# Reading the interface of an omega-amidase minibinder

The target is omega-amidase from Digenea.

Target sequence: MNLFPCSDSSVGLRYQVVLKNYFVGTTLSVKMLRLALLQMFVGADKTANIKRASELISRAVSEHSPHLVCLPECFTSPIGAKYFGPYAETVPNGPSCQMLSDAAKSHKIWLVGGSIPERGPDGKLYNCCATYNPDGELVGLYRKLHLFDIDIPGNLKELSSFFQ

Starting minibinder: MKSEVVRKEKYLAIMEFTIDESSDESLIEQIYEIKEIVKEFAKKNGIRIPGVDRTLVRALMEILNN

Folding the sequences together gives this model.
């Protein structure tokens, strides 16, 4: 018997933990949430990356009607110490957050905005995740201090692991 | 709570979660289960999820706890 009731091309083994939370005959009401997890190509052109994210959000909404969409980490910038500073923006007033706000509002979705490089008011670099509600309002903001200000010669073992 | 992956493509995964309001688990407990299922799915499939677990939980709380 297949215990994963709406499996498609996925192998069923990923979701065996689901069954321990389901009780037949005890349900009085049920809410359903549809979540879209996005991945995307991230190139060297920040404006193109932002546009690509916007297009992927629109396609996910059009095709699947999710309540919540999540973008990936560092969706505006290639991974690497040399990119984070030049790609940094102020938050929430920069072009990436403007796109996130507009997308959340126009599609009437909750949007977890992955992360972007941020130049904080203190001049420091952060890996910043902004979350928007269906009215396009910023409702969550988390940042992690980014240590790329440390020059390490030959930094192939760079602190970029904080990105992942 | 019940979850399933409805679709998995190169750039998109669709997951559905069903909250059981009659369960002996609180809504908050089910939200944290959703977060862990999403993290585990992303890890197993090489999907870049930001290290911002609290942001996902915050969004789920806003959607479901209101």
């Amino acid at each position: 018997m297949n215990l994963f009731p709406c499996s498609d091309s996925s192998v069923g083994l990923r979701y065996q933990v689901v069954l321990k939370n389901y009780f037949v005959g005890t349900t009085l009401s049920v809410k359903m949430l549809r979540l879209a997890l996005l991945q995307m190509f991230v190139g060297a052109d920040k404006t193109a990356n932002i546009k690509r994210a916007s297009e992927l959000i629109s396609r996910a909404v059009s095709e699947h009607s999710p309540h919540l969409v999540c973008l990936p980490e560092c969706f505006t910038s290639p991974i690497g110490a040399k990119y984070f500073g030049p790609y940094a923006e102020t938050v929430p007033n920069g072009p990436s957050c403007q796109m996130l706000s507009d997308a959340a509002k126009s599609h009437k979705i909750w949007l977890v905005g992955g992360s972007i490089p941020e130049r904080g008011p203190d001049g420091k670099l952060y890996n910043c995740c902004a979350t928007y509600n269906p009215d396009g309002e910023l409702v969550g903001l988390y940042r992690k201090l980014h240590l790329f200000d440390i020059d390490i010669p030959g930094n192939l073992k760079e602190l970029s692991s904080f990105f992942q | 709570m019940k979850s399933e992956v409805v679709r998995k493509e190169k750039y998109l995964a669709i997951m559905e979660f069903t909250i059981d309001e009659s369960s002996d688990e609180s809504l908050i407990e089910q939200i944290y289960e959703i977060k862990e299922i999403v993290k585990e799915f992303a890890k197993k499939n090489g999907i870049r999820i930001p290290g911002v677990d609290r942001t996902l939980v915050r969004a789920l709380m806003e959607i479901l706890n209101n």

All structures and outcomes here are computed predictions, with nothing measured in a lab.

## The binder's strands and their neighbours

Trial 1. What do F17Y, F41L and L60I together do to binding?

Prediction: Decline, and a large one. Binder Tyr17 keeps the backbone hydrogen bond to target Leu33, but its ring moves from target Leu35 to Leu33, which binder Ile60 also meets. Binder Phe41 rests against target Tyr15 and Leu37, whereas the smaller leucine only grazes Leu37. The pose shifts too. Lost hydrophobic packing is a plausible cause, though no single change can be blamed.

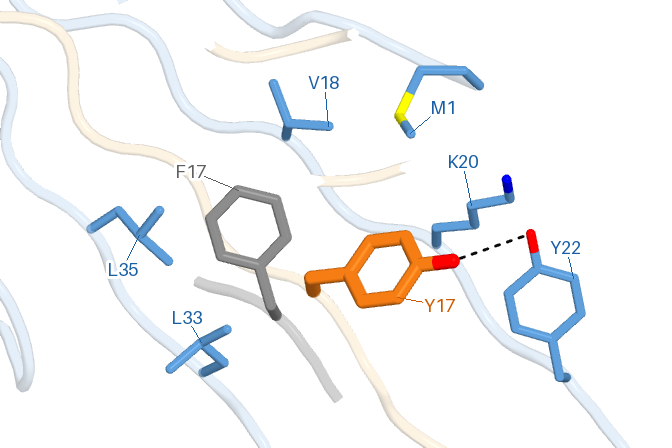
F17Y near target Leu33 and Leu35, with the old side chain gray, the new one orange and target residues blue. In every panel, a dashed line is a polar contact in that particular model; the discussion ignores those that don't recur across predictions.

Trial 2. What's the verdict on E21L?

Prediction: Neutral, with binding about unchanged. In the loop after the binder's second strand, Glu21 forms a salt bridge with target Lys31 and hydrogen bonds with target Ser29. Leucine keeps only the backbone bond but lies against both residues, so packing may make up for the lost polar contacts.

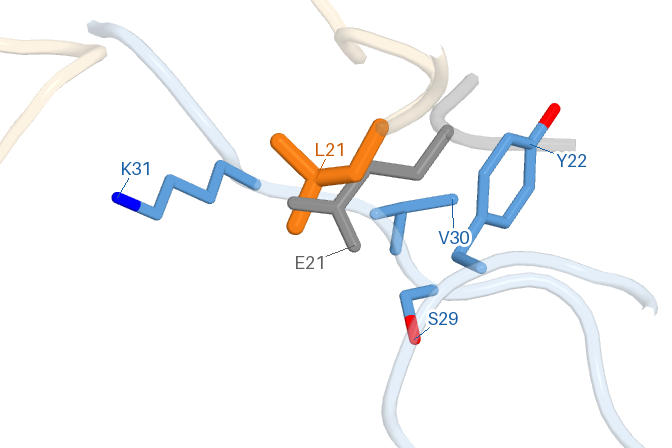
E21L beside target Ser29 and Lys31, with the old binder overlaid on the new pose.

Trial 3. Does R7N improve binding to the target?

Prediction: No, it's roughly neutral. Arg7, on the binder's first strand, leans on target His64, while the shorter asparagine finds no lasting partner. As the pose shifts, binder Glu16 gains a salt bridge to target Arg14, which may offset the loss.

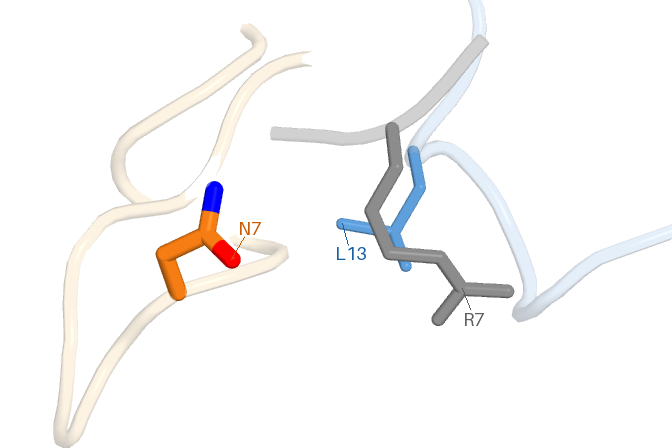
R7N and target Leu13, with the old binder overlaid on the new pose.

Trial 4. Claim: the I19V variant binds better than the running best. Agree or disagree?

Prediction: Disagree; it's about equal. One carbon shorter, binder Val19 loses side-chain contact with target Lys31 but keeps the backbone hydrogen bond to it. That strand pairing may be what matters most here.

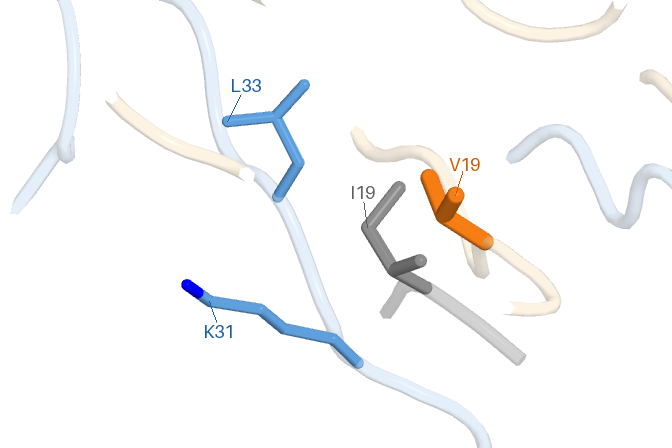
I19V beside target Lys31 and Leu33.

Trial 5. Describe the binding consequence of S22Q.

Prediction: None. This binder loop residue trades a contact with target Leu28 for one with Thr27, apparently an even exchange. The starting design remains the running best.

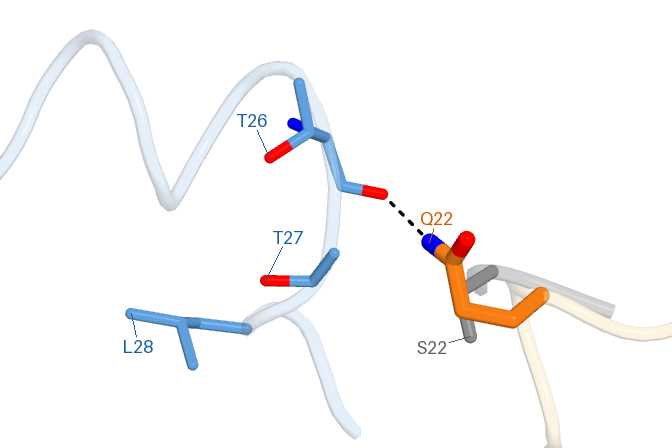
S22Q near target Thr26, Thr27 and Leu28.

## The binder's loops and helices

Trial 6. What's the verdict on E21L, P50G and V52P together?

Prediction: Favourable, as modelled binding improves. In the loop between the binder's helices, Pro50 sits against target Pro72, Glu73 and Gly114. Glycine, which is flexible and has the backbone NH that proline lacks, instead forms a backbone hydrogen bond with target Leu71. Binder Pro52 reaches target Tyr142, where valine has no stable contact, and binder Leu21 again lies against target Ser29 and Lys31.

Since E21L alone is neutral, the reshaped loop is the likelier source of the gain, although its two changes cannot be separated. All three changes enter the running best.

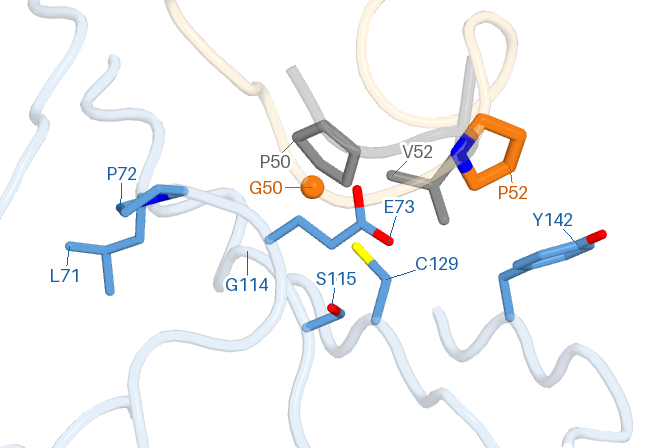
P50G and V52P near target Leu71, Pro72, Glu73 and Tyr142.

Trial 7. Does V38G improve binding?

Prediction: No, it makes computed binding worse. Val38, on the binder's first helix, covers target Leu37, which glycine hardly reaches. The change probably leaves a hydrophobic gap, and glycine may also loosen the helix.

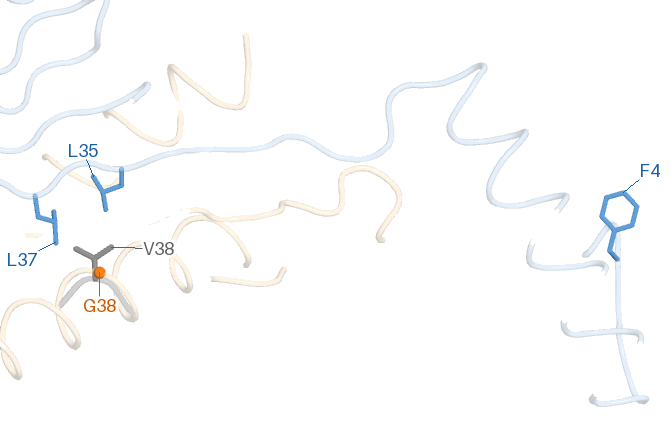
V38G near target Leu35 and Leu37.

Trial 8. Claim: the variant with L12F, R54V and A59V outdoes the running best. Agree or disagree?

Prediction: Disagree; the two are about level. Binder Phe12 keeps leucine's contact with target Leu38 and extends to target Arg59, Ala60 and His64. On the binder's second helix, Val59 adds target Trp110, while Val54 gives up arginine's contact with target Tyr142. Binder Tyr11 also loses its packing against target Gln39 and Met40. Gains and losses may cancel, and the changes are dropped.

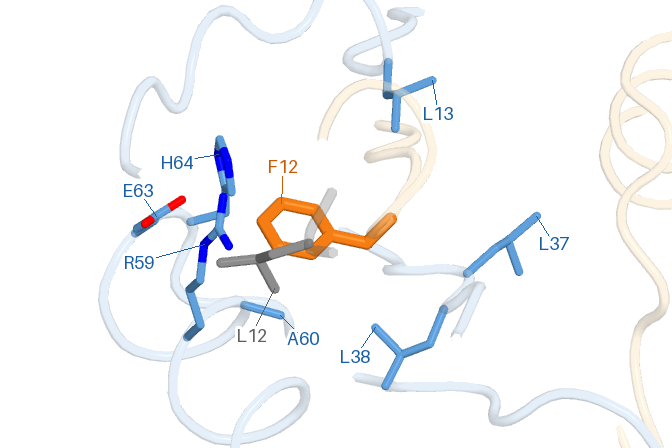
L12F among target Leu38, Arg59, Ala60 and His64.

Trial 9. Sum up the effect of F17Y, E36K and R48K on binding.

Prediction: Decline. Binder Arg48 forms a salt bridge with target Glu73. Lysine still touches that residue and makes a backbone hydrogen bond to target Gln39, but the bridge is gone. Binder Tyr17 brings a polar hydroxyl toward target Leu33 and Leu35, while binder position 36 has no regular target partner with either charge. The lost bridge and the hydroxyl are both suspects.

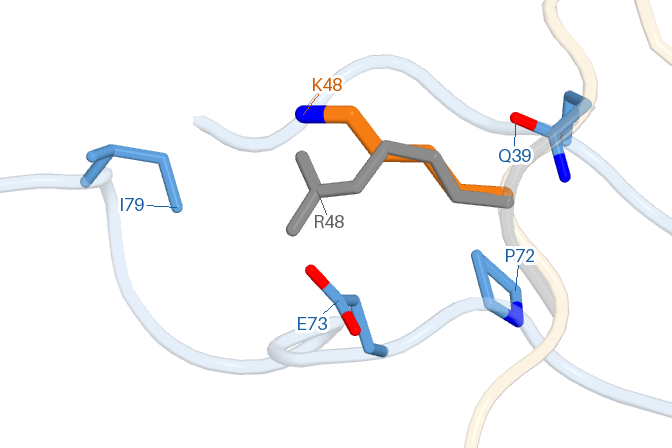
R48K near target Gln39 and Glu73.

## Around target His64 and Lys31

Trial 10. What's the verdict on R7F?

Prediction: Favourable, with stronger binding expected. Binder Phe7 contacts target His64 just as arginine does, but a rigid aromatic ring probably fits the histidine better than a flexible cation or the short asparagine of trial 3. Binder Leu12 also gains contact with target Ala60, and binder Ile19 with target Lys31. R7F joins the running best.

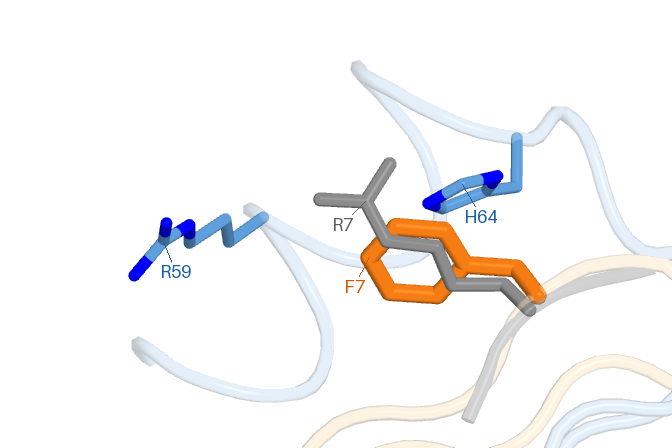
R7F beside target Arg59 and His64.

Trial 11. Do F7S, I19V and L21E together improve binding?

Prediction: No, they weaken modelled binding. Binder Ser7 scarcely reaches target His64, and binder Val19 loses its packing against target Lys31. Binder Glu21 restores the salt bridge to that lysine. With the swaps at binder positions 19 and 21 neutral when tried singly in the starting design, the missing ring is the leading suspect, though it is not isolated.

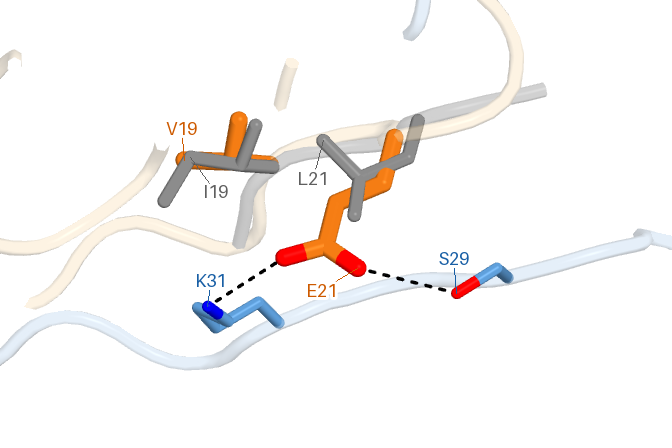
L21E and I19V beside target Ser29 and Lys31, with the old binder overlaid on the new pose.

Trial 12. Claim: I19V alone makes the current running best a better binder. Agree or disagree?

Prediction: Disagree; it's much the same. Binder Val19 again keeps the backbone bond to target Lys31 and loses the side-chain contact. This suggests that I19V by itself does not explain trial 11. The binder retains Ile19.

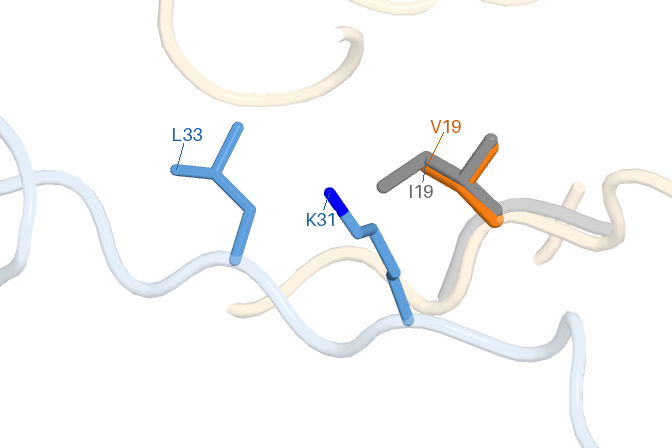
I19V with target Lys31 and Leu33.

Trial 13. What effect does I14V have on binding?

Prediction: None. On the binder's second strand, Ile14 spans target Arg34, Ala36 and His64. Valine loses only the alanine and shares the branched shape that suits a strand, which may be enough. The running best stays as it is.

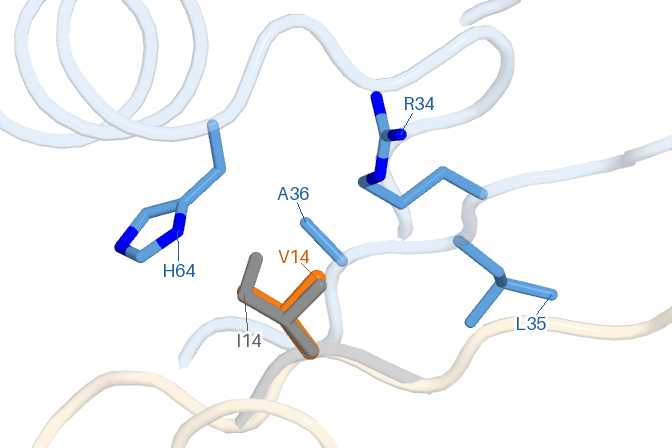
I14V near target Arg34, Ala36 and His64.

## The target's leucine-rich strands and adjoining loops

Trial 14. What's the verdict on D20S, I47T and L60I together?

Prediction: Neutral, so none is kept. Binder position 20 only brushes the target either way. Binder Thr47 stays against target Gln39 but loses Leu37, and binder Ile60 preserves leucine's contact with target Leu33. The bond from binder Gly50 to target Leu71 disappears, perhaps balanced by gains such as a salt bridge from binder Glu9 to target Arg59. Tolerance of L60I here hints that the other changes drive the decline in trial 1.

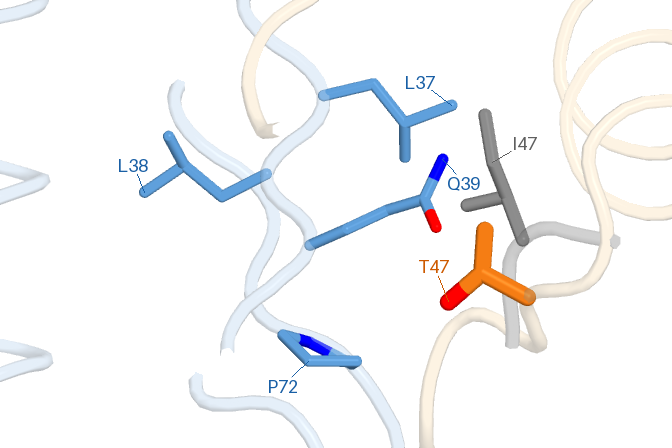
I47T near target Leu37 and Gln39.

Trial 15. Does combining F7S, Y11D and G50P improve binding?

Prediction: No, it's roughly neutral, and the running best stands. Binder Ser7 largely releases target His64. Binder Pro50 loses the backbone bond to target Leu71 but settles against target Glu73, Gly114, Ser115 and Cys129. Binder Asp11 keeps its backbone bond to target Gln39 and trades tyrosine's packing for contact with target Leu56 and a salt bridge to target Arg59, which binder Glu9 also engages.

These new contacts may compensate for the losses, but they do not fully explain why giving up two features of earlier improvements costs so little.

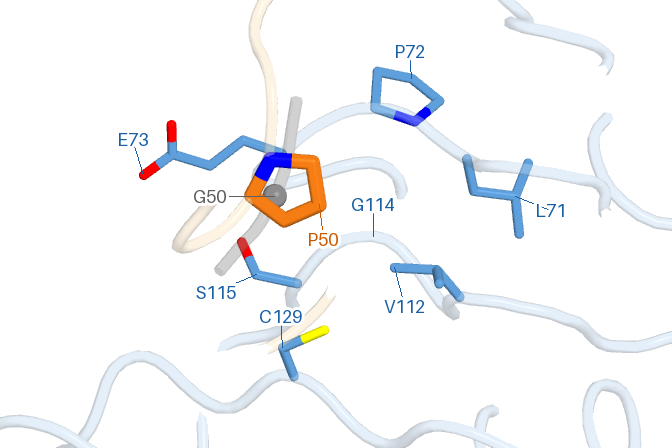
G50P among target Leu71, Glu73, Gly114, Ser115 and Cys129.

Trial 16. Claim: the variant with E9L, F41M and L60G binds better than the running best. Agree or disagree?

Prediction: Disagree; it is expected to bind far worse. Binder position 9 makes only glancing contacts before and after. Binder Met41 retains little of phenylalanine's contact with target Leu37, and binder Gly60 has no side chain to offer target Leu33. Binder Phe17 also slips from target Leu33 to Leu35. As in trial 1, a large decline accompanies the loss of binder Phe41, but a glycine within the second helix could be costly too.

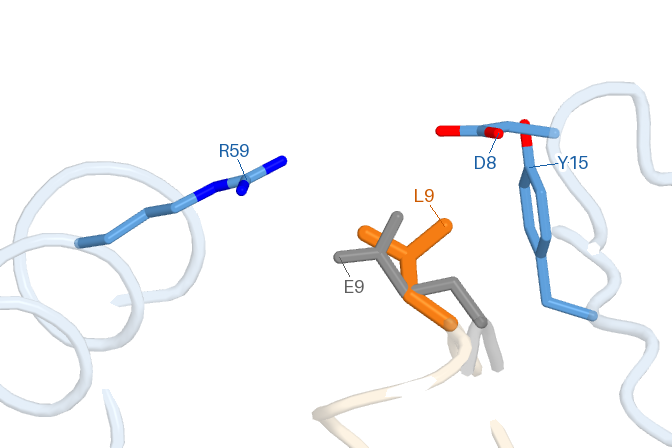
E9L near target Asp8, Tyr15 and Arg59, with the old binder overlaid on the new pose.

Trial 17. Describe the binding consequence of F17W.

Prediction: Decline. Binder Trp17 keeps phenylalanine's backbone bond and packing with target Leu33 and adds Leu35, while binder Ile19 loses its packing against target Lys31. The contacts alone do not explain the result. Tryptophan and tyrosine both add bulk and a polar group, which may sit poorly among these leucines.

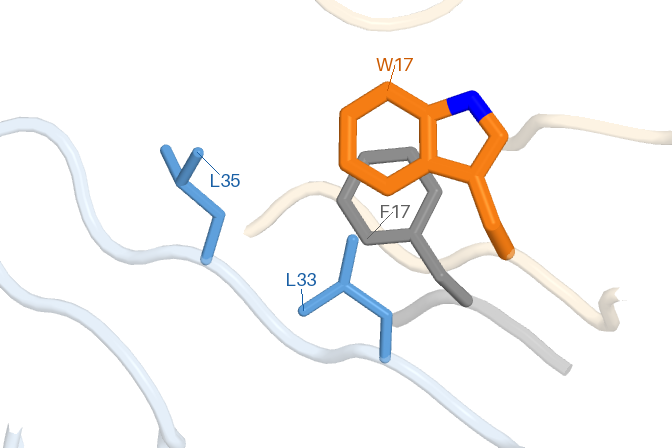
F17W beside target Leu33 and Leu35.

## The whole interface

The overall best is the design from trial 10, carrying R7F, E21L, P50G and V52P. It is predicted to bind far better than the start, and its interface is modelled with confidence.

Final sequence: MKSEVVFKEKYLAIMEFTIDLSSDESLIEQIYEIKEIVKEFAKKNGIRIGGPDRTLVRALMEILNN

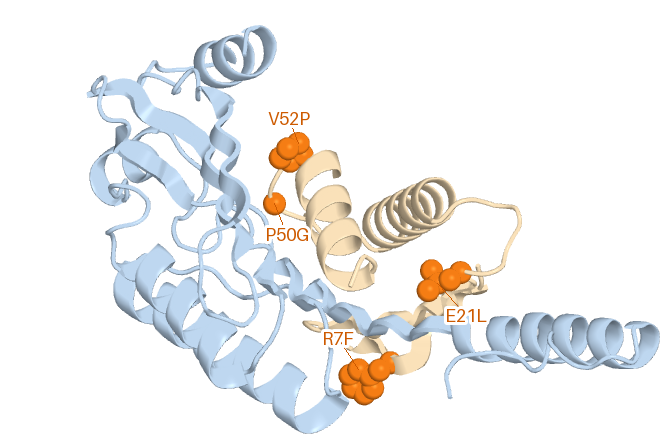
The final complex, with the target pale blue, the binder pale orange and the side chains that differ from the start as orange spheres.

The predictions favour a binder that pairs its backbone with the target from Ser29 to Gln39, using alternate binder residues from 11 to 21. They also favour hydrophobic cover for the target's leucines: binder Val38 and Phe41 over Leu37, and binder Phe17 with leucine or isoleucine at 60 over Leu33.

The clearest single gain is phenylalanine at binder position 7, against target His64. In the loop between the helices, the favoured combination is binder Gly50 by target Leu71 and binder Pro52 on target Tyr142, with binder Arg48 probably worth keeping for target Glu73. Neither Phe7 nor Gly50 appears indispensable in a binder that also carries Asp11. Binder positions 14 and 19 accept valine, 21 takes glutamate or leucine, and 22 takes serine or glutamine.

The predictions argue against glycine at binder position 38 and tryptophan at 17. Less certainly, because the evidence comes from combined changes, they also discourage tyrosine at 17, leucine or methionine at 41, lysine at 48 and glycine at 60.